# Fitting a helical minibinder to a bacterial nucleotidyltransferase

How can a small protein cover a surface where nonpolar side chains lie among both acids and bases? Burying hydrocarbon is generally favorable, but a charge stripped of its water needs a new partner. A mostly helical site on a bacterial nucleotidyltransferase poses this problem to an 84-residue minibinder, which meets it with two helices.

Target sequence: MILNTDHLRRCIRTMQSSLTLYEQAESESIDQEVFRNAIVKGYELTQETAFKLLKKALRDFGHGAKKLDATPIKEILRLAATHGLMTLEEVERWFAYRDNRNSTAHDYGEGFAKETLVLLPGFIADVTRLEAMLRERFGEKDDNAQA

Starting binder: QKKRRRRDDDDDDDDDDDDDDDDDDEDDDEDFLEYLAEKIEKFISLAEMLYKLRKKGGGGDDDEADKLLKELHKEFRKLARRRQ

The predicted pose of the binder on its target:
Amino acid sequence: MILNTDHLRRCIRTMQSSLTLYEQAESESIDQEVFRNAIVKGYELTQETAFKLLKKALRDFGHGAKKLDATPIKEILRLAATHGLMTLEEVERWFAYRDNRNSTAHDYGEGFAKETLVLLPGFIADVTRLEAMLRERFGEKDDNAQA
Amino acid sequence: QKKRRRRDDDDDDDDDDDDDDDDDDEDDDEDFLEYLAEKIEKFISLAEMLYKLRKKGGGGDDDEADKLLKELHKEFRKLARRRQ
Repeated sequence: MILNTDHLRRCIRTMQSSLTLYEQAESESIDQEVFRNAIVKGYELTQETAFKLLKKALRDFGHGAKKLDATPIKEILRLAATHGLMTLEEVERWFAYRDNRNSTAHDYGEGFAKETLVLLPGFIADVTRLEAMLRERFGEKDDNAQA
Repeated sequence: QKKRRRRDDDDDDDDDDDDDDDDDDEDDDEDFLEYLAEKIEKFISLAEMLYKLRKKGGGGDDDEADKLLKELHKEFRKLARRRQ
């Protein structure tokens, strides 16, 4: 199977740009609010994109796609560790990223965004590592890339 | 050593409908995620442009830049809520 991770790489770049712009914006400005909200949505999108790719990768280990879709994300992460796609330490950090997600029912509240901002540098590093692993093992053109 | 792309004209898919049905579902979700990623990227680029204009203008036509940014923000919030 071949995975295309270009989407995930784009998400990562956009989050890095959003973080830089957020840090440059004046405190309490509309610009800072806009960039903060982009970070929050980008964080959710990046996780959704990463989890979809990870589920696709797990199909190479004999797991059915319907079963994987019915499996909670934390179990997906454990399964990835079982197959050597992530370390247990990475899984624990990804648990925190998953738990950090909140409903958007209250707009993009400052409290939710602050918690996300604390996790964001670690998340960017971890999702960058995950993207690289997925591209190396399942990327296009190399059916023996893992040899 | 010529590799084949997609060798699934076999009947392994008869086993169950995991791949076909889930690929269809995942394709819809992937299309939406791809669309959303592109919209966010363009939204950020435009918001960055408006931010830089306001810094350069020193308060010149901040009302128009503010209006555009608020409209962009409103459209972004609509986009962010569509999955839910």

All structures and binding effects here are computed, and only experiments could confirm them. Each candidate carries mutations in the binder and is compared with the working design, the best so far, which changes only where stated.

## Candidate 1

Problem: What follows from glycine in place of Ala47 in helix 1, with methionine in place of Leu69 in helix 2?

Solution: Predicted binding is about the same. Ala47 rests against target Phe35, and Leu69 against target Ile30, Asp31 and Val34. The candidate cannot be placed reliably, so its new contacts are unknown.

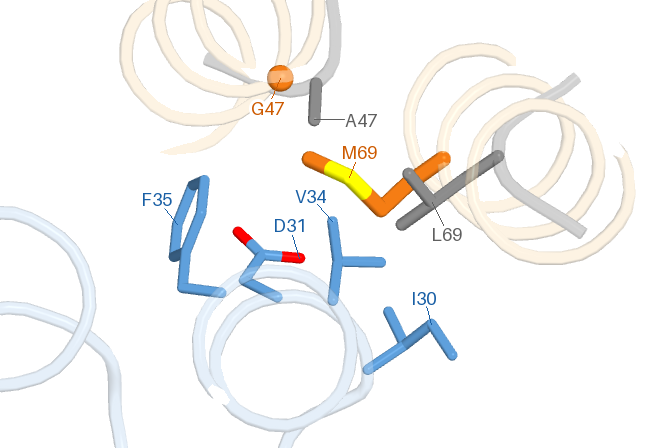
Methionine replaces Leu69 and glycine replaces Ala47 near target Ile30, Val34 and Phe35, with old side chains gray, new ones orange and target residues blue. The close-ups each come from a single predicted structure, whose polar contacts are dashed; only those that persist from model to model count as bonds in the text.

## Candidate 2

Problem: What if methionine in place of Leu69 comes with asparagine in place of His73, a turn along helix 2?

Solution: This is a better predicted binder and becomes the working design. Met69 keeps target Ile30 and Val34 but leaves Asp31. Like histidine, Asn73 touches target Val34 and hydrogen-bonds to Asn37, and it turns simple contact with target Glu33 into a hydrogen bond. The small amide may suit this polar spot, though neither mutation is tested alone.

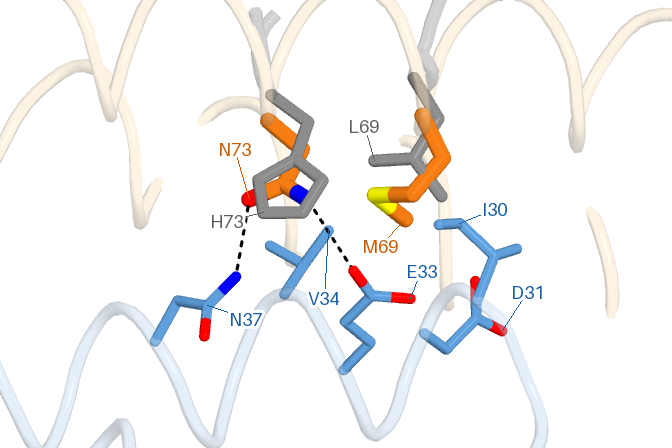
Asparagine replaces His73 and methionine replaces Leu69 near target Ile30, Glu33, Val34 and Asn37.

## Candidate 3

Problem: How do lysine in place of Glu34 in helix 1 and serine in place of Lys70 in helix 2 fare?

Solution: The prediction holds level. Lys34 lies against target His7 as glutamate does, while the short Ser70 nearly loses lysine's contact with target Ile30. Neither original side chain appears essential.

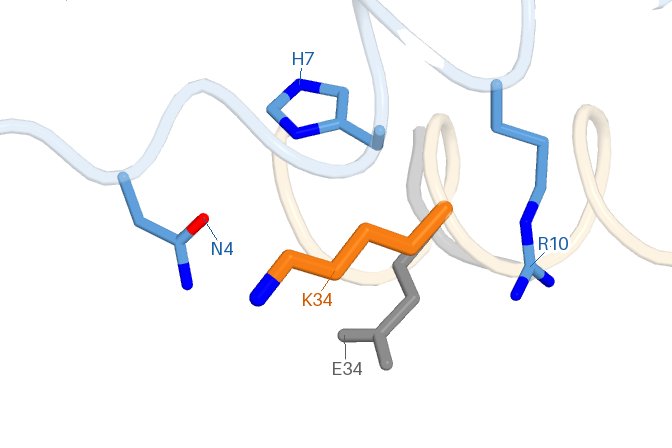
Lysine replaces Glu34 near target Asn4, His7 and Arg10.

## Candidate 4

Problem: What comes of leucine in place of Glu34 and glycine in place of Arg54, both in helix 1?

Solution: A large predicted loss follows, with no trustworthy bound structure. Glu34 touches target His7, and Arg54 forms a salt bridge with target Asp31. Glycine cannot make that bridge and tends to loosen helices. Since position 34 tolerates lysine, suspicion falls mainly on position 54.

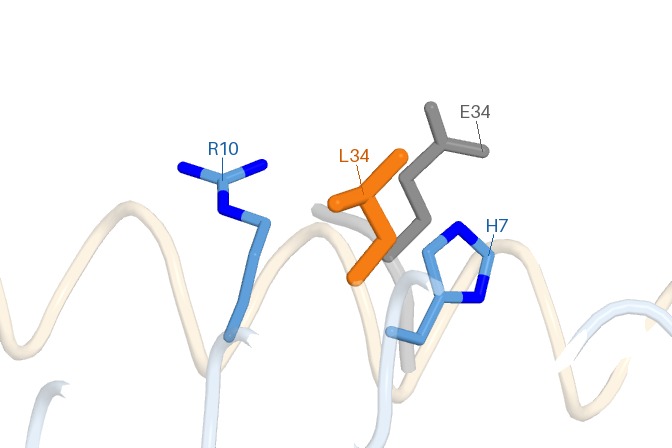
Leucine replaces Glu34 near target His7 and Arg10.

## Candidate 5

Problem: What does tryptophan in place of both Glu48 and Tyr51 do in helix 1?

Solution: It makes a poorer predicted binder. Trp48 retains glutamate's contact with target Leu21. Tyr51 nestles among target Leu21, Gln24, Ala25, Asp31 and Phe35, hydrogen-bonding to the Gln24 backbone; Trp51 loses that bond and the Ala25 contact. Extra ring surface may be poor compensation, although Trp48 could also contribute.

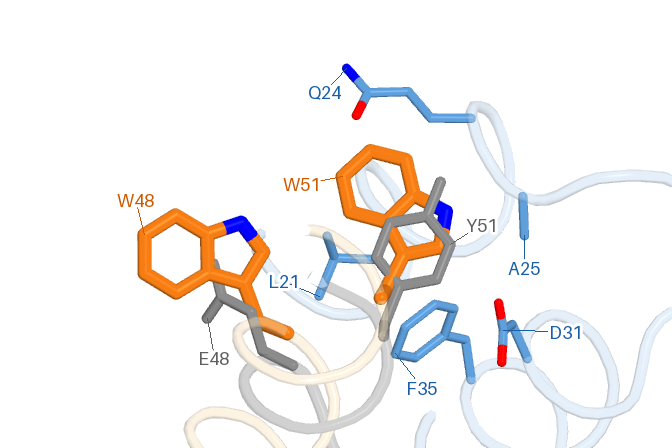
Tryptophans replace Glu48 and Tyr51 near target Leu21, Gln24 and Phe35.

## Candidate 6

Problem: Does arginine in place of Glu38 in helix 1 matter?

Solution: Predicted binding hardly moves. Either side chain only grazes target Arg10, probably too lightly for the charge reversal to count.

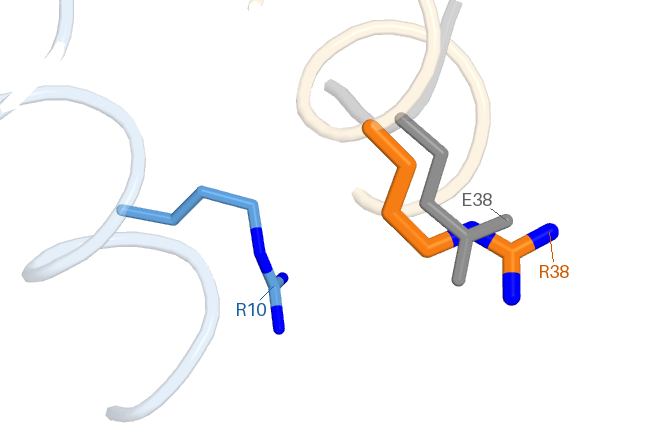
Arginine replaces Glu38 near target Arg10.

## Candidate 7

Problem: How does helix 1 take methionine in place of Ile40 and glutamate in place of Ala47?

Solution: The candidate is a much poorer predicted binder, and its placement is uncertain. Ile40 sits at the edge of contact with target Thr14 and Leu45, as Ala47 does with target Val34 and Phe35. A carboxylate beside that nonpolar pair could be costly, as could the longer methionine.

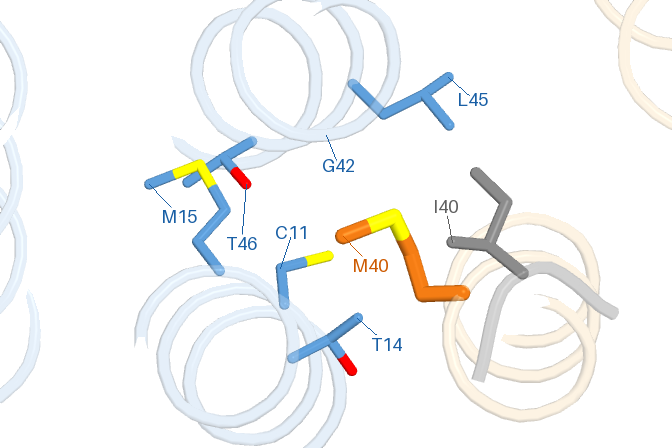
Methionine replaces Ile40 near target Thr14, Gly42 and Leu45.

## Candidate 8

Problem: What happens with alanine in place of Arg54 and, in helix 2, leucine in place of Phe76?

Solution: The predicted loss is large, and no dependable complex emerges. Alanine cannot pair with target Asp31, and leucine lacks the ring that Phe76 lays against target Asn37, Ala38 and Lys41. Either change could be responsible.

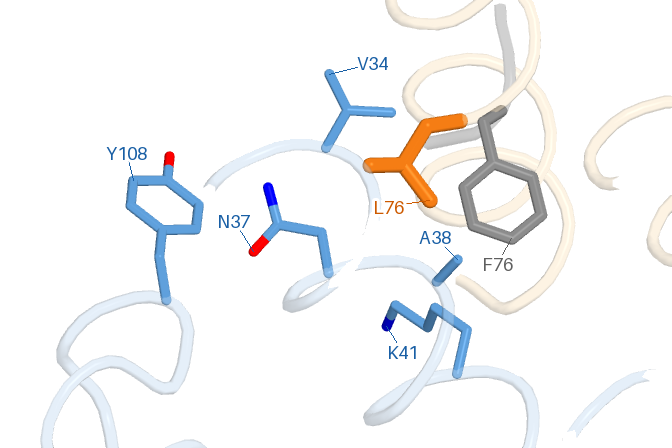
Leucine replaces Phe76 near target Asn37, Ala38 and Lys41.

## Candidate 9

Problem: What about alanine in place of Glu41 and threonine in place of Arg54, both in helix 1?

Solution: This is a far poorer predicted binder whose position remains unresolved. Glu41 forms salt bridges with target Arg10 and Arg13, and Arg54 with target Asp31. Neutral replacements plausibly remove anchors at separate points along the helix.

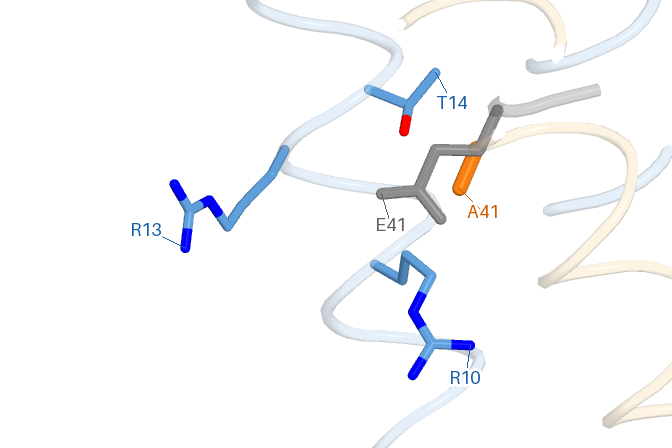
Alanine replaces Glu41 near target Arg10, Arg13 and Thr14.

## Candidate 10

Problem: What is the effect of histidine in place of Tyr51?

Solution: There is no clear predicted gain or loss. The smaller ring keeps target Ala25 and Phe35, gives up Leu21 and Gln24, and hydrogen-bonds to target Asp31 instead. A ring that finds a polar partner seems sufficient here.

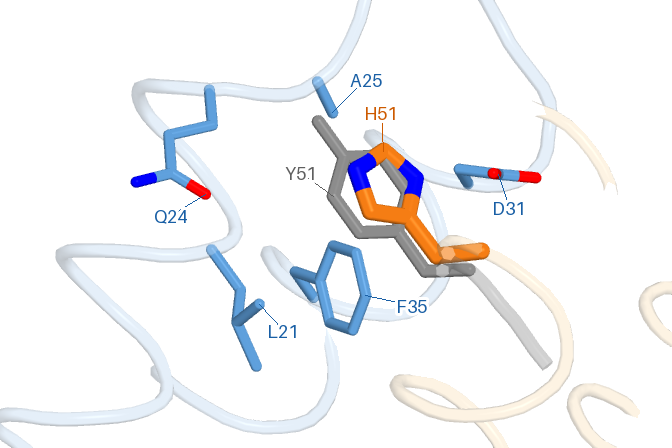
Histidine replaces Tyr51 near target Gln24, Ala25, Asp31 and Phe35.

## Candidate 11

Problem: How do alanine in place of Leu33 and isoleucine in place of Arg54 fare in helix 1?

Solution: They bring a large predicted loss and no credible docking. Alanine shortens the side chain lying against target Lys52, and isoleucine offers target Asp31 no charge. Arg54 again looks important, though it is never changed alone.

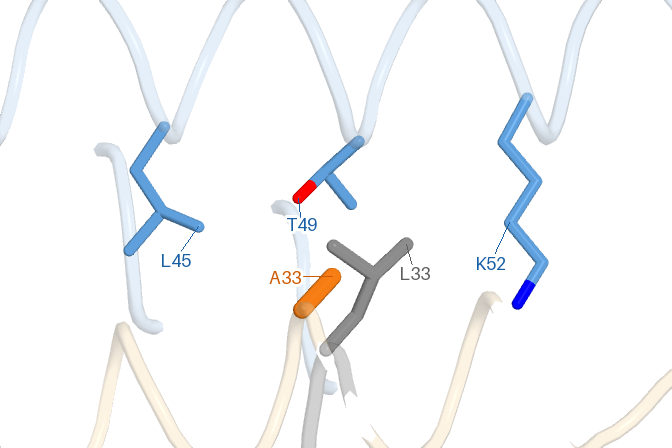
Alanine replaces Leu33 near target Leu45, Thr49 and Lys52.

## Candidate 12

Problem: What results from glutamine in place of Glu34?

Solution: Predicted binding stays essentially level. The amide touches target His7 just as the acid does, further suggesting that this contact needs no negative charge.

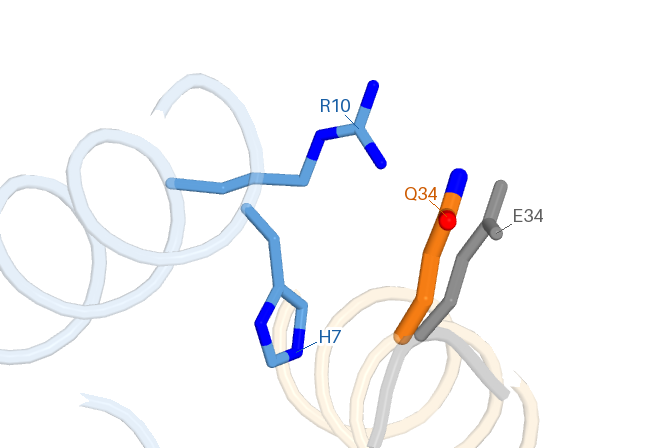
Glutamine replaces Glu34 near target His7 and Arg10.

## Candidate 13

Problem: What follows from asparagine in place of Asp11, in a loop, and aspartate in place of Glu26, in helix 1?

Solution: This is a comparable predicted binder. Neither residue at position 11 has a lasting target contact. Asp26 preserves the salt bridge to target Arg59 and also meets target Lys56, so a shorter acid apparently serves.

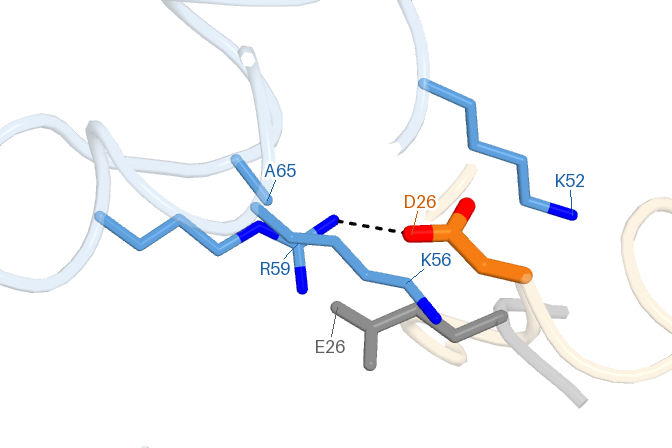
Aspartate replaces Glu26 near target Lys52, Lys56 and Arg59.

## Candidate 14

Problem: What comes of proline in place of Asp11 with isoleucine in place of Leu36 in helix 1?

Solution: The prediction is little changed. The loop position still has no steady partner, and Ile36 takes over leucine's contact with target Leu45, which seems to accept either branching pattern.

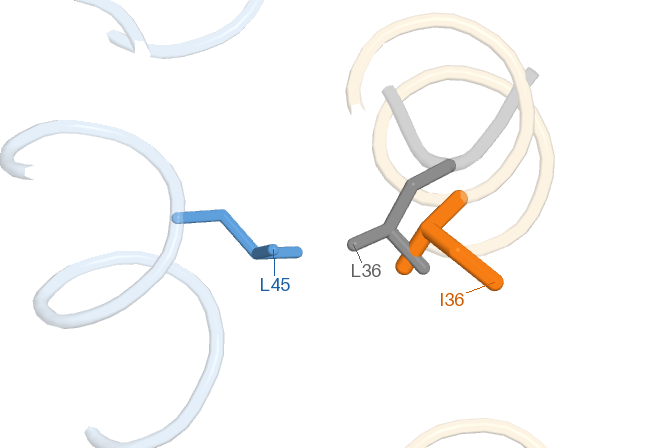
Isoleucine replaces Leu36 near target Leu45.

## Candidate 15

Problem: What happens with arginine in place of Glu34 and, late in helix 2, methionine in place of Ala80?

Solution: The predicted gain is large, and both mutations enter the working design. Position 34 still meets target His7, and position 80 target Lys41. Elsewhere, binder Leu33 gains contact with target Glu48, while binder Asp29 loses its salt bridge to target Lys52. These contacts do not explain so large a change. Methionine might cover more of the lysine's hydrocarbon stem, but the credit belongs to the pair.

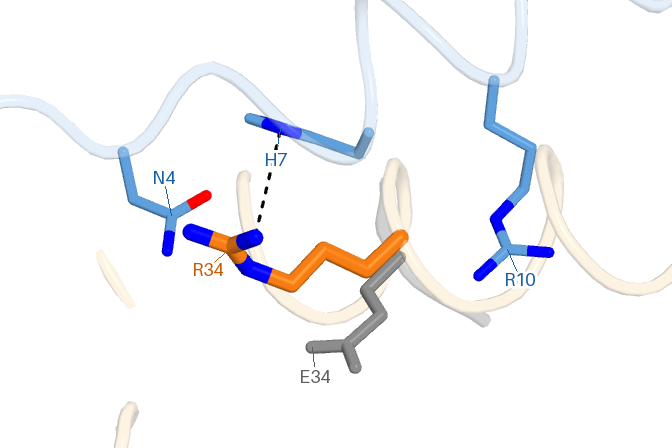
Arginine replaces Glu34 near target Asn4, His7 and Arg10.

## Candidate 16

Problem: Does valine in place of Ile44 in helix 1 matter?

Solution: It gives a better predicted binder, which becomes the working design. Ile44 leans on target Ala38, whereas Val44 meets target Thr14, and the bridge from binder Asp29 to target Lys52 returns. Valine is similarly branched and nonpolar but one carbon smaller, which may let the helix seat more comfortably.

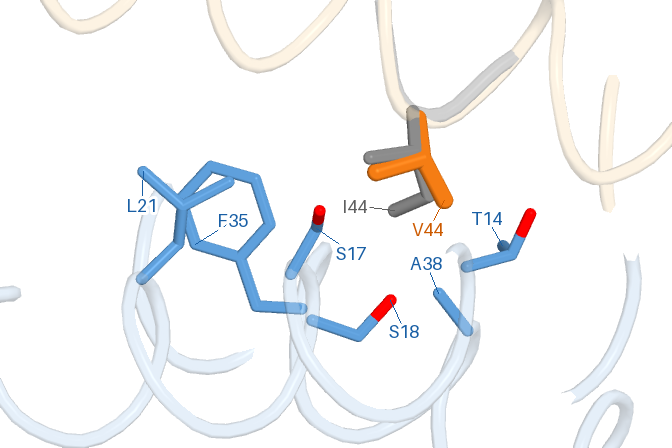
Valine replaces Ile44 near target Thr14, Ser18 and Ala38.

## Candidate 17

Problem: What is the effect of leucine in place of Asp23, early in helix 1?

Solution: Predicted binding is much the same. Asp23 only brushes target Arg59, and leucine finds no lasting partner, suggesting a peripheral position.

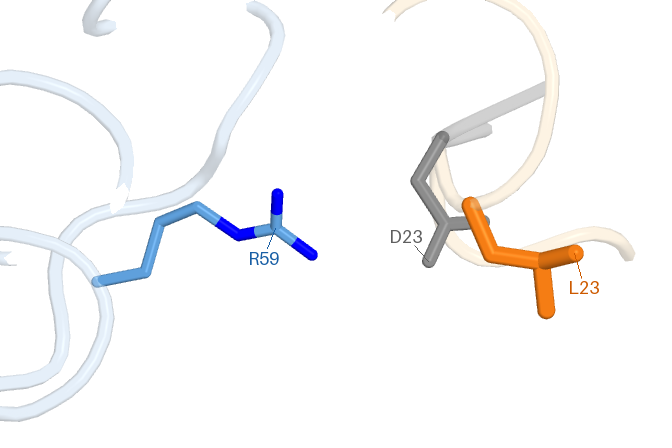
Leucine replaces Asp23 near target Arg59.

## Candidate 18

Problem: How do glycine in place of Ala47 and leucine in place of Tyr51 fare?

Solution: The result is a predicted loss. Gly47 scarcely reaches target Phe35, which alanine touches. Of tyrosine's target partners, Leu51 keeps only Asp31, and the backbone hydrogen bond disappears. Together the mutations probably leave this patch poorly covered.

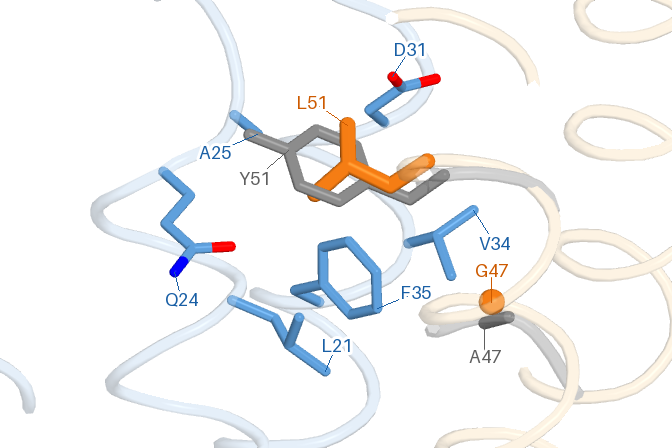
Leucine replaces Tyr51 and glycine replaces Ala47 near target Leu21, Gln24, Asp31 and Phe35.

## Candidate 19

Problem: What about proline in place of Ala37 and asparagine in place of Glu41 in helix 1?

Solution: This is a much poorer predicted binder, with no reliable bound arrangement. Both original residues touch target Arg10, and Glu41 pairs with its charge and that of target Arg13. Proline may distort the helix, and asparagine cannot form salt bridges; their effects cannot be separated.

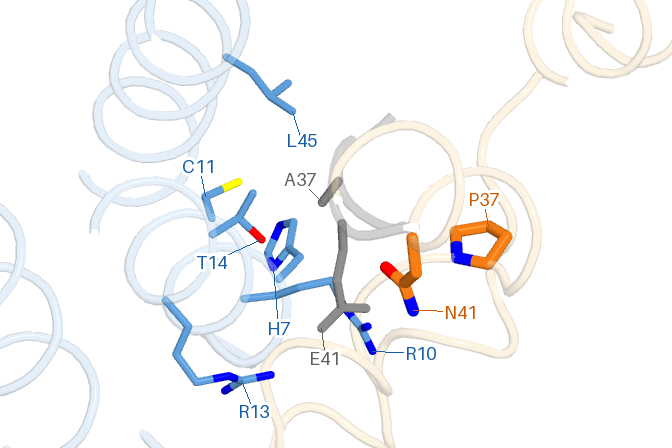
Proline replaces Ala37 and asparagine replaces Glu41 near target Arg10 and Arg13, with the candidate overlaid on the working design's pose.

## What this target wants from a binder

The best design overall is candidate 16, a far better predicted binder than the start, with a confidently modelled interface. It carries forward Arg34, Val44, Met69, Asn73 and Met80.

Final binder: QKKRRRRDDDDDDDDDDDDDDDDDDEDDDEDFLRYLAEKIEKFVSLAEMLYKLRKKGGGGDDDEADKLMKELNKEFRKLMRRRQ

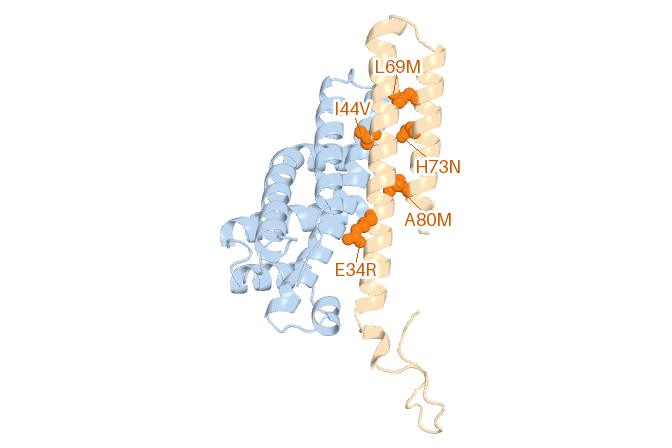
The final complex shows the target in pale blue and the binder in pale orange, with side chains that differ from the start as orange spheres.

The predictions favor matched charges along helix 1: acids at binder positions 26, 29 and 30 for target Arg59, Lys52 and Lys56, glutamate at 41 for target Arg10 and Arg13, and arginine at 54 for target Asp31. Among these runs a nonpolar strip of binder Leu33, Leu36, Ile40 and Phe43, continuing into the compact Val44 and Ala47. Position 51 does best with a ring that makes a hydrogen bond, either tyrosine or histidine.

On helix 2, they favor Met69 against target Ile30 and Val34 together with the amide of Asn73 beside target Glu33 and Asn37. Binder Phe76 and Met80 cover target Lys41, with Met80 supported only in combination with binder Arg34.

The predictions disfavor designs that give up Arg54 or Glu41, shrink Leu33 or Phe76, or put proline at 37, methionine at 40, glutamate at 47, or tryptophan or leucine at 51. Each of these warnings comes from paired mutations, so the blame on any single residue remains an inference.